How does a small protein grip a surface where exposed aromatic rings lie among acidic side chains? The rings favor a nonpolar cover, while the carboxylates need water or a polar partner. This is the problem posed by an Agrococcus protein, the Activator of Hsp90 ATPase homologue 1/2-like C-terminal domain-containing protein.

Target sequence: MGEQLRIPDDIEHAEVIGFVEMTTDALWPLWTTAEGLERWWWPMFDDTRYEIDGREGGSYRIQTGDGGFGVQGRYLQLDEGERIAQSWIWLSGDDQGAREELVTIDFAEVEGGVRIVVRQTAPIDEVDDFQQGWQDCLTRLEELVDD

Starting minibinder, 68 residues: ARLARRSRYLIFGQLRAYVKFYKRQLRANPSAASRAAFEELLRIIYRNLVEAGLDPEKIDDIFDWVDR

This is the structural model for those sequences.
């Protein structure tokens, strides 16, 4: 067992908190399978491909169609129902960015549902944008309950 | 208003961060290749937003910090 992957407090990062009225058993596949992610991640892009190997060490790749934009990485830690740590590399067509960011997602059962905390390393000028982006994603996830 | 749910939440944070990342790369290492990569990223984003149903004029308004 290695140490839990953490973003140090003094490293620039985005942090977003959400809440969903689900159990962790229901929530986990929404984050770790293609069938789950395609329901809330980027549903406005109908032709997005979700290639998800949702195990520790597995790769993931989410990319809009026709050589679009996207993200890829690996699942560095998967503590079912509790925590995901994953790397994050931008995609644009066949090109990938040189930078690799760390994303962590913590799930905690609370009264009425699950509290979700997303953290992602980012340079200071991207922090607000990633916070907005993750808030938008979590809002879409929260709205799945209403469907 | 129902379609606004899908369209409204897409175009903000993560895409802006994506453009900023590539723009930073261009500023740090200016070259014909890095400029071409940045311009191609903007084309890819524009195409995908149009295909998702956003008005092109509104796309331009939303990305007012992108030099065109």
């Amino acid at each position: 067992m290695g140490e839990q992957l953490r973003i140090p407090d003094d490293i620039e990062h985005a942090e977003v908190i959400g809440f969903v009225e689900m159990t962790t058993d229901a929530l986990w596949p929404l984050w770790t399978t293609a069938e789950g992610l395609e329901r809330w991640w980027w549903p406005m892009f109908d032709d997005t491909r979700y290639e998800i190997d949702g195990r520790e060490g597995g790769s993931y790749r989410i990319q809009t169609g026709d050589g679009g934009f996207g993200v890829q990485g690996r699942y560095l830690q998967l503590d079912e129902g509790e925590r995901i740590a994953q790397s994050w590399i931008w995609l644009s067509g066949d090109d990938q960015g040189a930078r690799e960011e760390l994303v962590t997602i913590d799930f905690a059962e609370v009264e009425g549902g699950v509290r979700i905390v997303v953290r992602q390393t980012a340079p200071i000028d991207e922090v607000d944008d990633f916070q907005q982006g993750w808030q938008d994603c979590l809002t879409r996830l929260e709205e799945l309950v209403d469907d | 208003a129902r379609l606004a749910r899908r369209s409204r939440y897409l175009i903000f944070g993560q895409l802006r961060a994506y453009v900023k990342f590539y723009k930073r790369q261009l500023r740090a290492n200016p070259s014909a290749a890095s400029r071409a990569a940045f311009e191609e990223l903007l084309r890819i984003i524009y195409r995908n937003l149009v295909e998702a149903g956003l008005d092109p004029e509104k796309i331009d308004d939303i990305f007012d910090w992108v030099d065109r």

All structures and outcomes here are computed, and none is measured. The binder's second helix lies along target Trp90, Phe130 and the acidic stretch from Asp125 to Asp129, while its third covers target Met44, Phe45 and Phe69. Each step mutates the binder and is compared with the reference, the best design so far. Mutations carry forward only when the variant ranks higher.

What comes of glutamate in place of Arg5, methionine in place of Arg16 and aspartate in place of Asn48? Arg5 has no lasting partner, Arg16 meets target Asp129, and Asn48 touches target Phe45, Thr64 and Phe69. The variant ranks lower and has no reliable pose. Shifting charge toward negative probably suits this acidic site poorly.

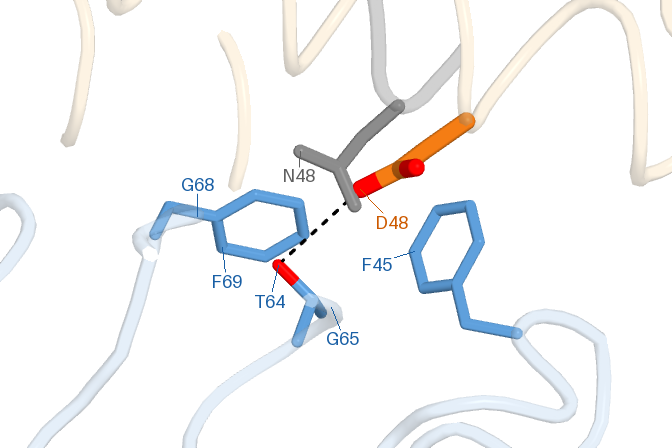
Aspartate in place of Asn48 near target Phe45, Thr64 and Phe69, with the old side chain gray, the new orange and target residues blue. Each close-up shows one of several predicted models, with close polar atoms joined by dashes; the text follows the consensus of the predictions, so the two can differ.

What about lysine in place of that same Asn48, with methionine in place of Leu54, a loop residue off the interface? The modelled interaction gets much stronger, making this the reference. Lys48 lies against target Phase-adjacent rings Phe45 and Phe69, forms a salt bridge with target Asp47 and hydrogen-bonds to the target's Gly65 backbone. Its long stem and charged tip seem to serve both chemistries, though Met54, still without contacts, may contribute.

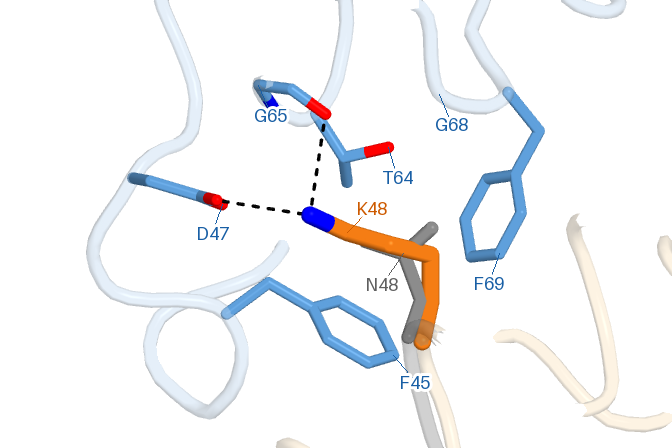
Lysine in place of Asn48, among target Phe45, Asp47, Gly65 and Phe69.

How do arginine in place of Ala4, glutamate in place of Leu10 and asparagine in place of Lys20 fare? Ala4 grazes target Glu143, Leu10 rests on target Asp136 and Arg140, and Lys20 pairs with target Asp129. This step ranks lower. Glu10 sits beside the like-charged Asp136, and Asn20 offers Asp129 only a hydrogen bond. Either could be costly.

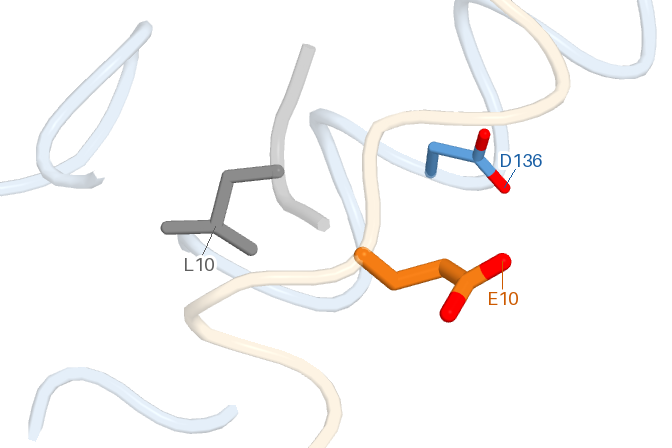
Glutamate in place of Leu10 by target Asp136, with the old binder overlaid on the new pose.

What follows from histidine in place of Leu3, leucine in place of Lys48 and glutamate in place of Leu49? Leu3 brushes target Glu143, while the other two cover target Phe45. The modelled interaction gets far weaker, and the pose shifts. Leu48 keeps only Phe45, and His3 and Glu49 hold nothing, suggesting that the third helix needs its polar bonds, its nonpolar cover or both.

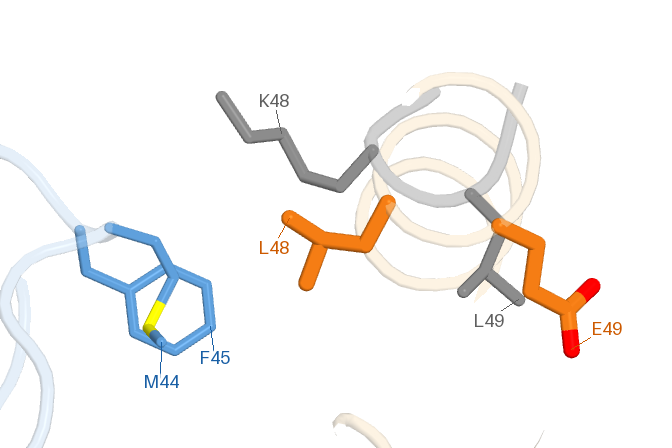
Leucine in place of Lys48 and glutamate in place of Leu49, overlaid near target Met44 and Phe45.

And phenylalanine in place of Leu3, beside target Glu143, with proline in place of Leu49, on target Phe45? The pair ranks much lower. Neither new residue keeps a contact, and proline, lacking an amide hydrogen, may disturb the third helix.

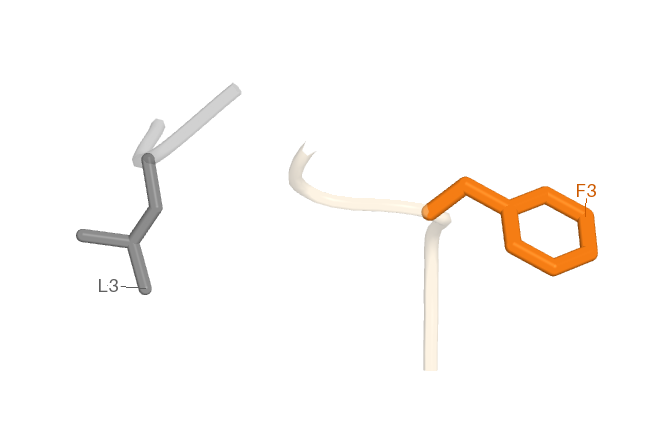
Phenylalanine in place of Leu3 in an overlay, with no target residue close enough to draw.

What happens with leucine in place of Tyr22 and glycine in place of Lys48? Tyr22 touches target Trp90 and Asp95, and Lys48 spans target Phe45, Asp47 and Phe69. The modelled interaction weakens. In a shifted pose, Leu22 only skims target Ser92, and Gly48 loses all of lysine's contacts, a likely source of the decline.

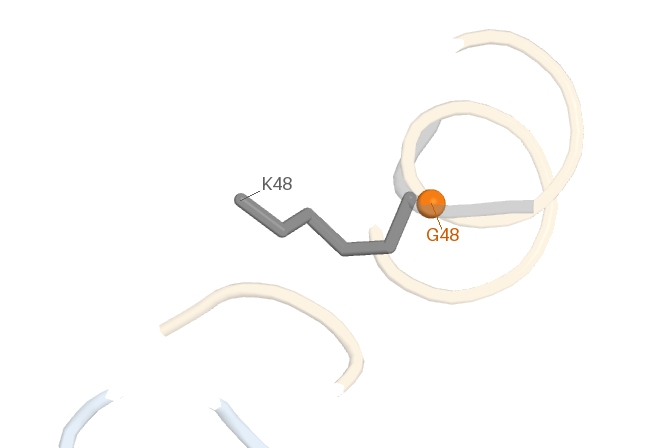
Glycine in place of Lys48 in an overlay, with no target residue in drawing range.

Where does a variant land with isoleucine in place of Ala4, arginine in place of Tyr9 and lysine in place of Ala17? The first two positions graze target Glu143 and Asp136, respectively, and Ala17 sits against target Glu126 and Phe130. It ranks far lower, with no dependable pose. Lysine may be too large for alanine's space.

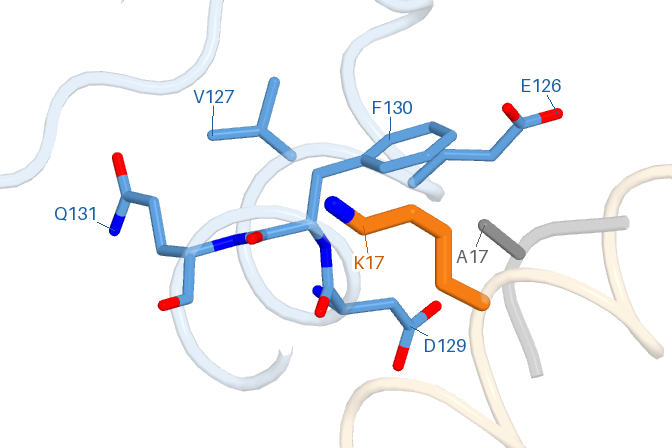
Lysine in place of Ala17, laid onto the earlier pose by target Glu126, Asp129 and Phe130.

What of lysine in place of Arg5, which has no regular contact, and proline in place of Ile45, which just reaches target Phe69? The modelled interaction becomes much weaker. Pro45 does rest on Phe69, but Ile44 leaves that ring and Lys48 leaves target Phe45, perhaps because proline distorts their helix.

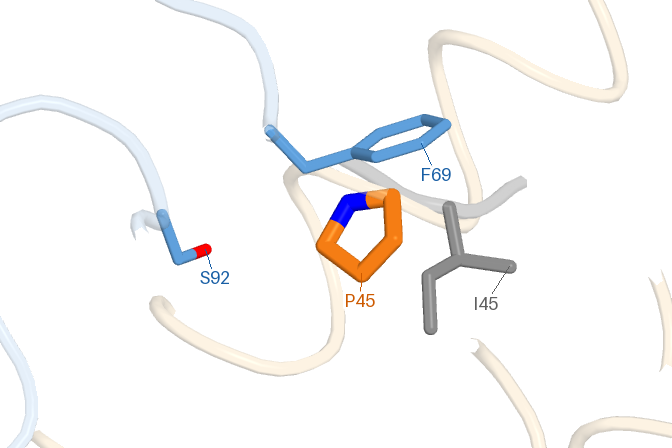
Proline in place of Ile45, near target Phe69 and Ser92.

How does the binder respond to serine in place of Ala4, lysine in place of Arg16 and serine in place of Tyr22? Ala4 brushes target Glu143, Arg16 forms a salt bridge with target Asp129, and Tyr22 meets target Trp90 and Asp95. It ranks higher and becomes the reference. Ser4 and Ser7 now hydrogen-bond to Glu143, and Gln14 to target Trp42. These gains may outweigh the loss of the bridge and of the tyrosine's contacts, though no mutation is isolated.

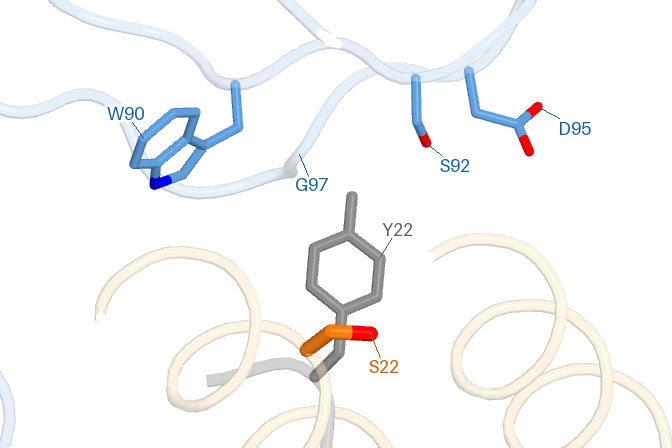
Serine in place of Tyr22, near target Trp90, Ser92 and Asp95.

What results from threonine in place of Lys16, asparagine in place of Phe21 and alanine in place of Arg47? Lys16 touches target Asp129, Phe21 lies on target Trp90, Gly97 and Arg99, and Arg47 bonds to the target's Asp66 backbone. The modelled interaction gets weaker. Thr16 keeps its contact, but Asn21 retains only Trp90 and Ala47 nothing, so lost reach is a plausible cause.

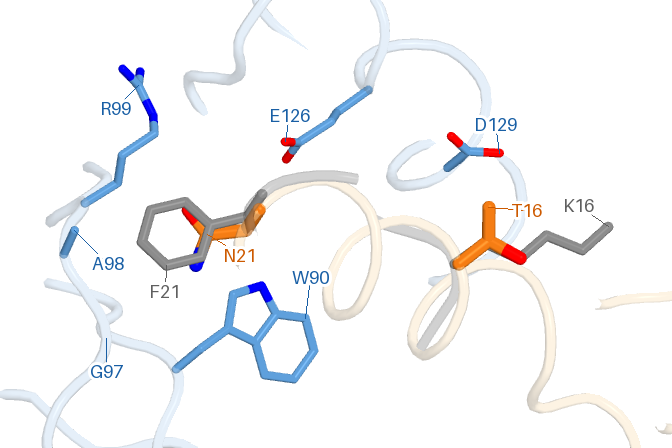
Asparagine in place of Phe21 and threonine in place of Lys16, with target Trp90, Arg99 and Asp129.

How about tyrosine in place of Arg2, asparagine in place of Lys16 and methionine in place of Tyr18? Arg2 is free, Lys16 meets target Asp129, and Tyr18 covers target Phe69 and Trp90 while hydrogen-bonding to target Leu91 and Ser92. The trio ranks lower. Tyr2's backbone bonds to target Asp147, and Asn16 stays on Asp129. Met18 reaches both rings but loses the hydrogen bonds, which may matter.

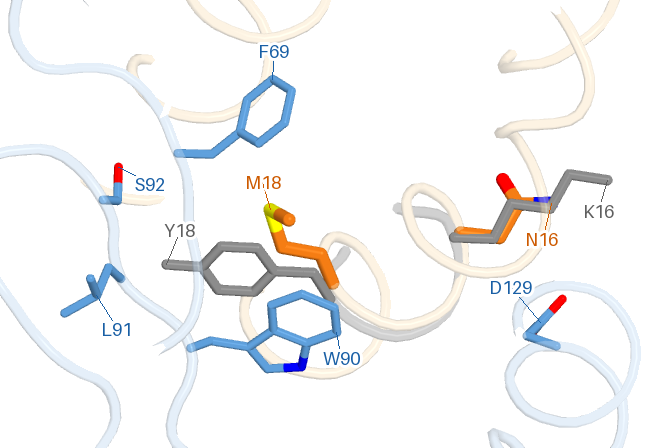
Methionine in place of Tyr18 and asparagine in place of Lys16, with target Phe69, Trp90 and Asp129.

What do phenylalanine in place of Arg8, serine in place of Tyr18 and asparagine in place of Glu51 bring? Arg8 skims target Pro43 and Met44, Tyr18 covers the same two rings, and Glu51 sits near target Asp47 and Asp66. The design ranks much lower and cannot be placed with confidence. Losing the large ring probably outweighs any relief of charge repulsion.

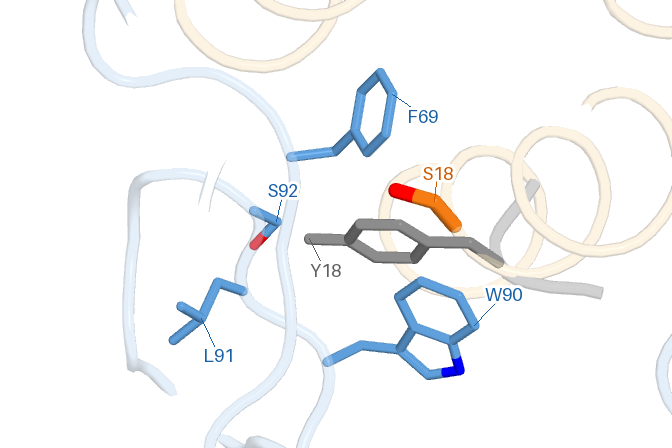
Serine in place of Tyr18, with target Phe69, Trp90, Leu91 and Ser92.

What if tyrosine in place of the free Arg2 and asparagine in place of Lys16, on target Asp129, come by themselves? The modelled interaction is weaker, so the earlier decline cannot be pinned on Met18 alone. Tyr2 grazes target Asp147, Asn16 keeps Asp129, and Tyr18 loses target Ser92. Removing two positive charges may reduce attraction to this acidic surface.

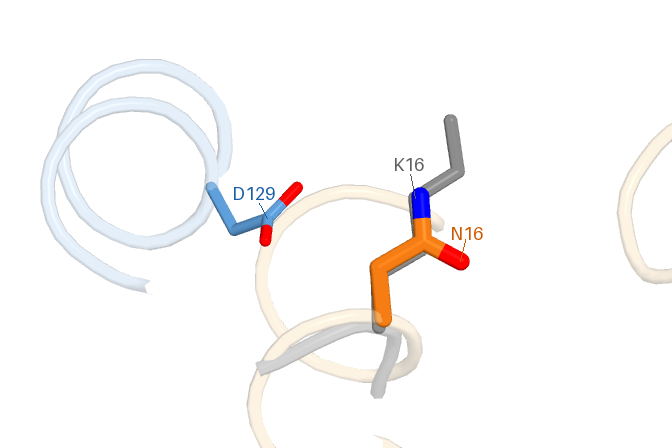
Asparagine in place of Lys16, beside target Asp129.

How do glycine in place of Ser7, phenylalanine in place of Tyr18 and arginine in place of Lys20 compare? Ser7 bonds to target Glu143, Tyr18 to target Leu91 and Ser92, and Lys20 to target Asp125 and Asp129. Together they rank far lower. Arg20 preserves lysine's bonds, but Gly7 and Phe18 lose their predecessors', and Leu3 loses its packing. The two missing hydroxyls are the likelier causes.

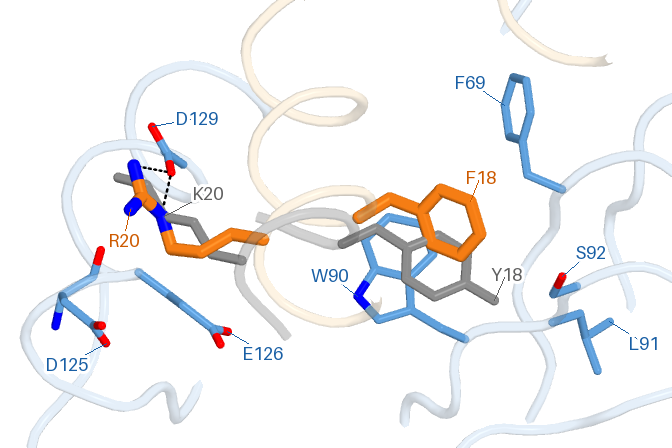
Phenylalanine in place of Tyr18 and arginine in place of Lys20, with target Trp90, Ser92, Asp125 and Asp129.

What is the effect of arginine in place of Leu10, histidine in place of Ile11 and tyrosine in place of Lys16? The first two contact target Asp136, and the third target Asp129. This step ranks much lower, and its pose is uncertain. No contacts explain it, though two adjacent nonpolar side chains are gone.

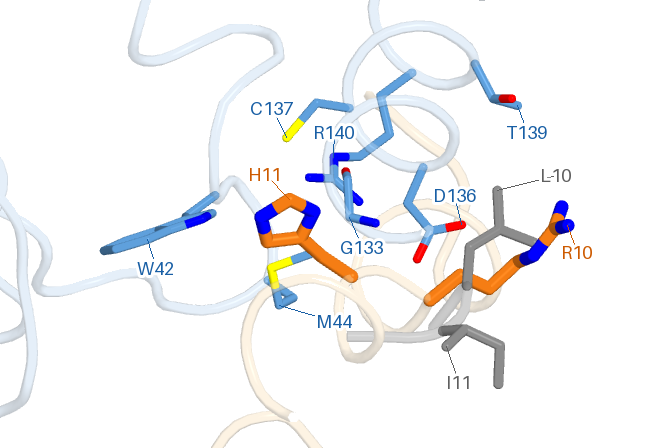
Histidine in place of Ile11 and arginine in place of Leu10, laid onto the earlier pose near target Trp42, Met44, Asp136 and Arg140.

And glycine in place of Lys20, which holds target Asp125 and Asp129, with asparagine in place of Arg47, which bonds to target Asp66? The modelled interaction gets far weaker. Both positions lose their contacts and their charge, and flexible glycine may also loosen the second helix.

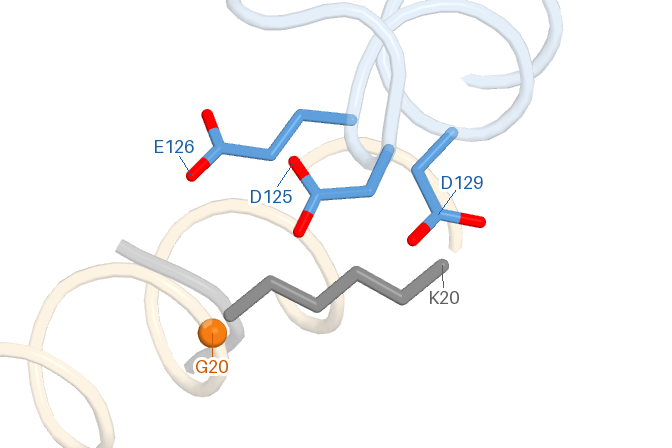
Glycine in place of Lys20, near target Asp125, Glu126 and Asp129.

What happens with arginine in place of Ile11, tyrosine in place of Leu15 and valine in place of Phe21? These second-helix residues meet target Asp136, Phe69 and the Trp90 patch, respectively. The variant ranks far lower, without a trustworthy pose. Changing three nonpolar side chains on one face may spoil the fit.

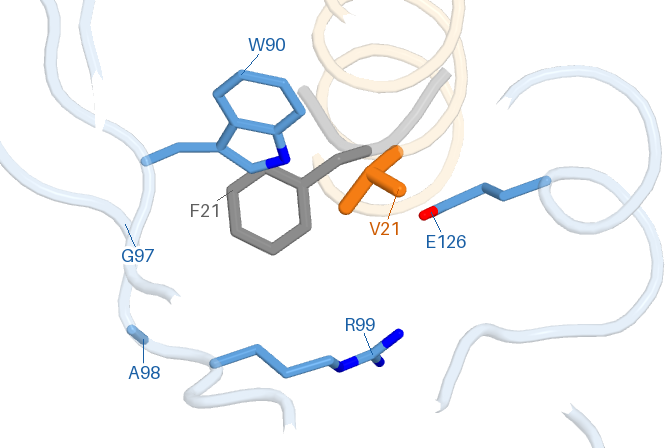
Valine in place of Phe21, laid onto the earlier pose by target Trp90, Gly97 and Arg99.

Where do arginine in place of Lys16, leucine in place of Ser22 and phenylalanine in place of Ile62 lead? Only Lys16 has a steady partner, target Asp129. The modelled interaction gets stronger, and all three enter the reference. Arg16 restores the salt bridge, Leu22 rests on target Ser92, and Gln25 hydrogen-bonds to that serine. Phe62 makes no contact but might affect the fold, so the credit cannot be divided.

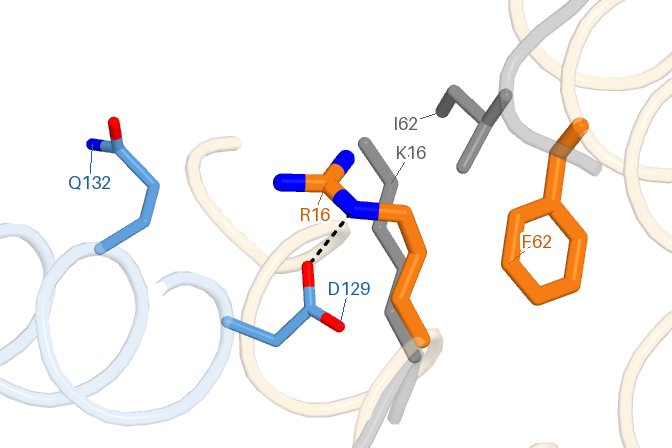
Arginine in place of Lys16 and phenylalanine in place of Ile62, with target Asp129 and Gln132.

What comes of leucine in place of Ala1, asparagine in place of Ser7 and proline in place of Phe21? Ala1 touches target Asp147, Ser7 bonds to target Arg140 and Glu143, and Phe21 covers target Trp90 and Arg99. The result ranks much lower. Leu1 moves to target Arg39, Asn7 and Ser4 lack the bonds to Glu143, and Pro21 meets only target Glu126. Lost bonds, lost packing and a strained helix could all contribute.

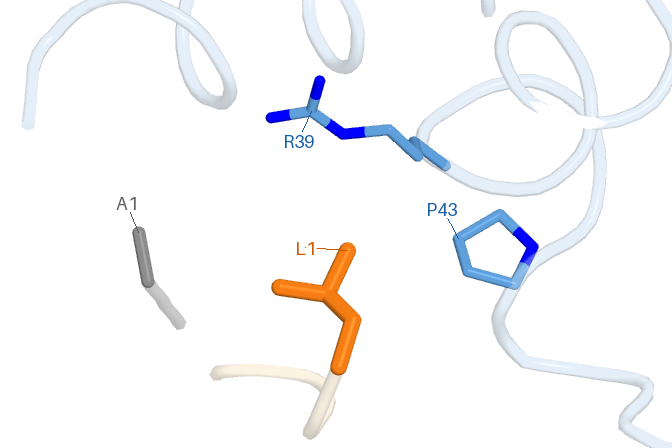
Leucine in place of Ala1, overlaid near target Arg39 and Pro43.

The best design carries Ser4, Leu22, Lys48, Met54 and Phe62, with position 16 back at arginine. It ranks far higher than the start, and its interface is predicted with confidence.

Its sequence: ARLSRRSRYLIFGQLRAYVKFLKRQLRANPSAASRAAFEELLRIIYRKLVEAGMDPEKIDDFFDWVDR

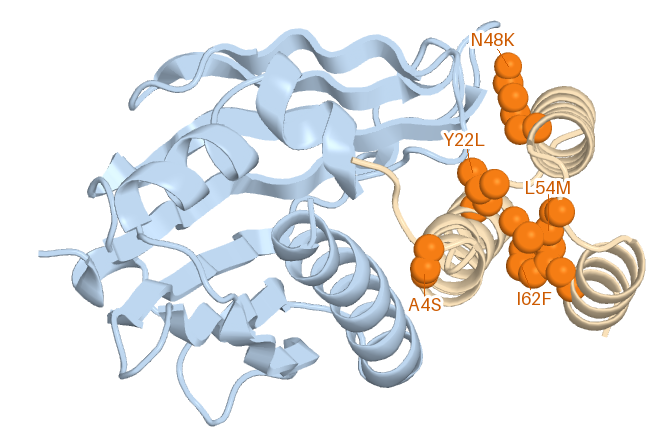
The final complex, with the target pale blue, the binder pale orange and side chains that differ from the start as orange spheres.

The predictions favor nonpolar cover for the target's rings and positive charge beside its acids, although mutations made in groups leave each position's role an inference. On the binder's second helix, that means a small Ala17, nonpolar Ile11 and Leu15, and aromatic Tyr18 and Phe21 against target Trp90, with tyrosine also bonding to the target's Leu91 backbone. Arg16 and Lys20 supply charge beside target Asp129. On the third helix, Lys48 reaches across target Phe45 and Phe69 to the neighboring acids, supported by nonpolar Ile45 and Leu49. Near the binder's N-terminus, Ser4 and Ser7 offer hydroxyls to target Glu143. The predictions disfavor new acidic residues at the interface, proline within the helices, and glycine where a lysine reaches the target.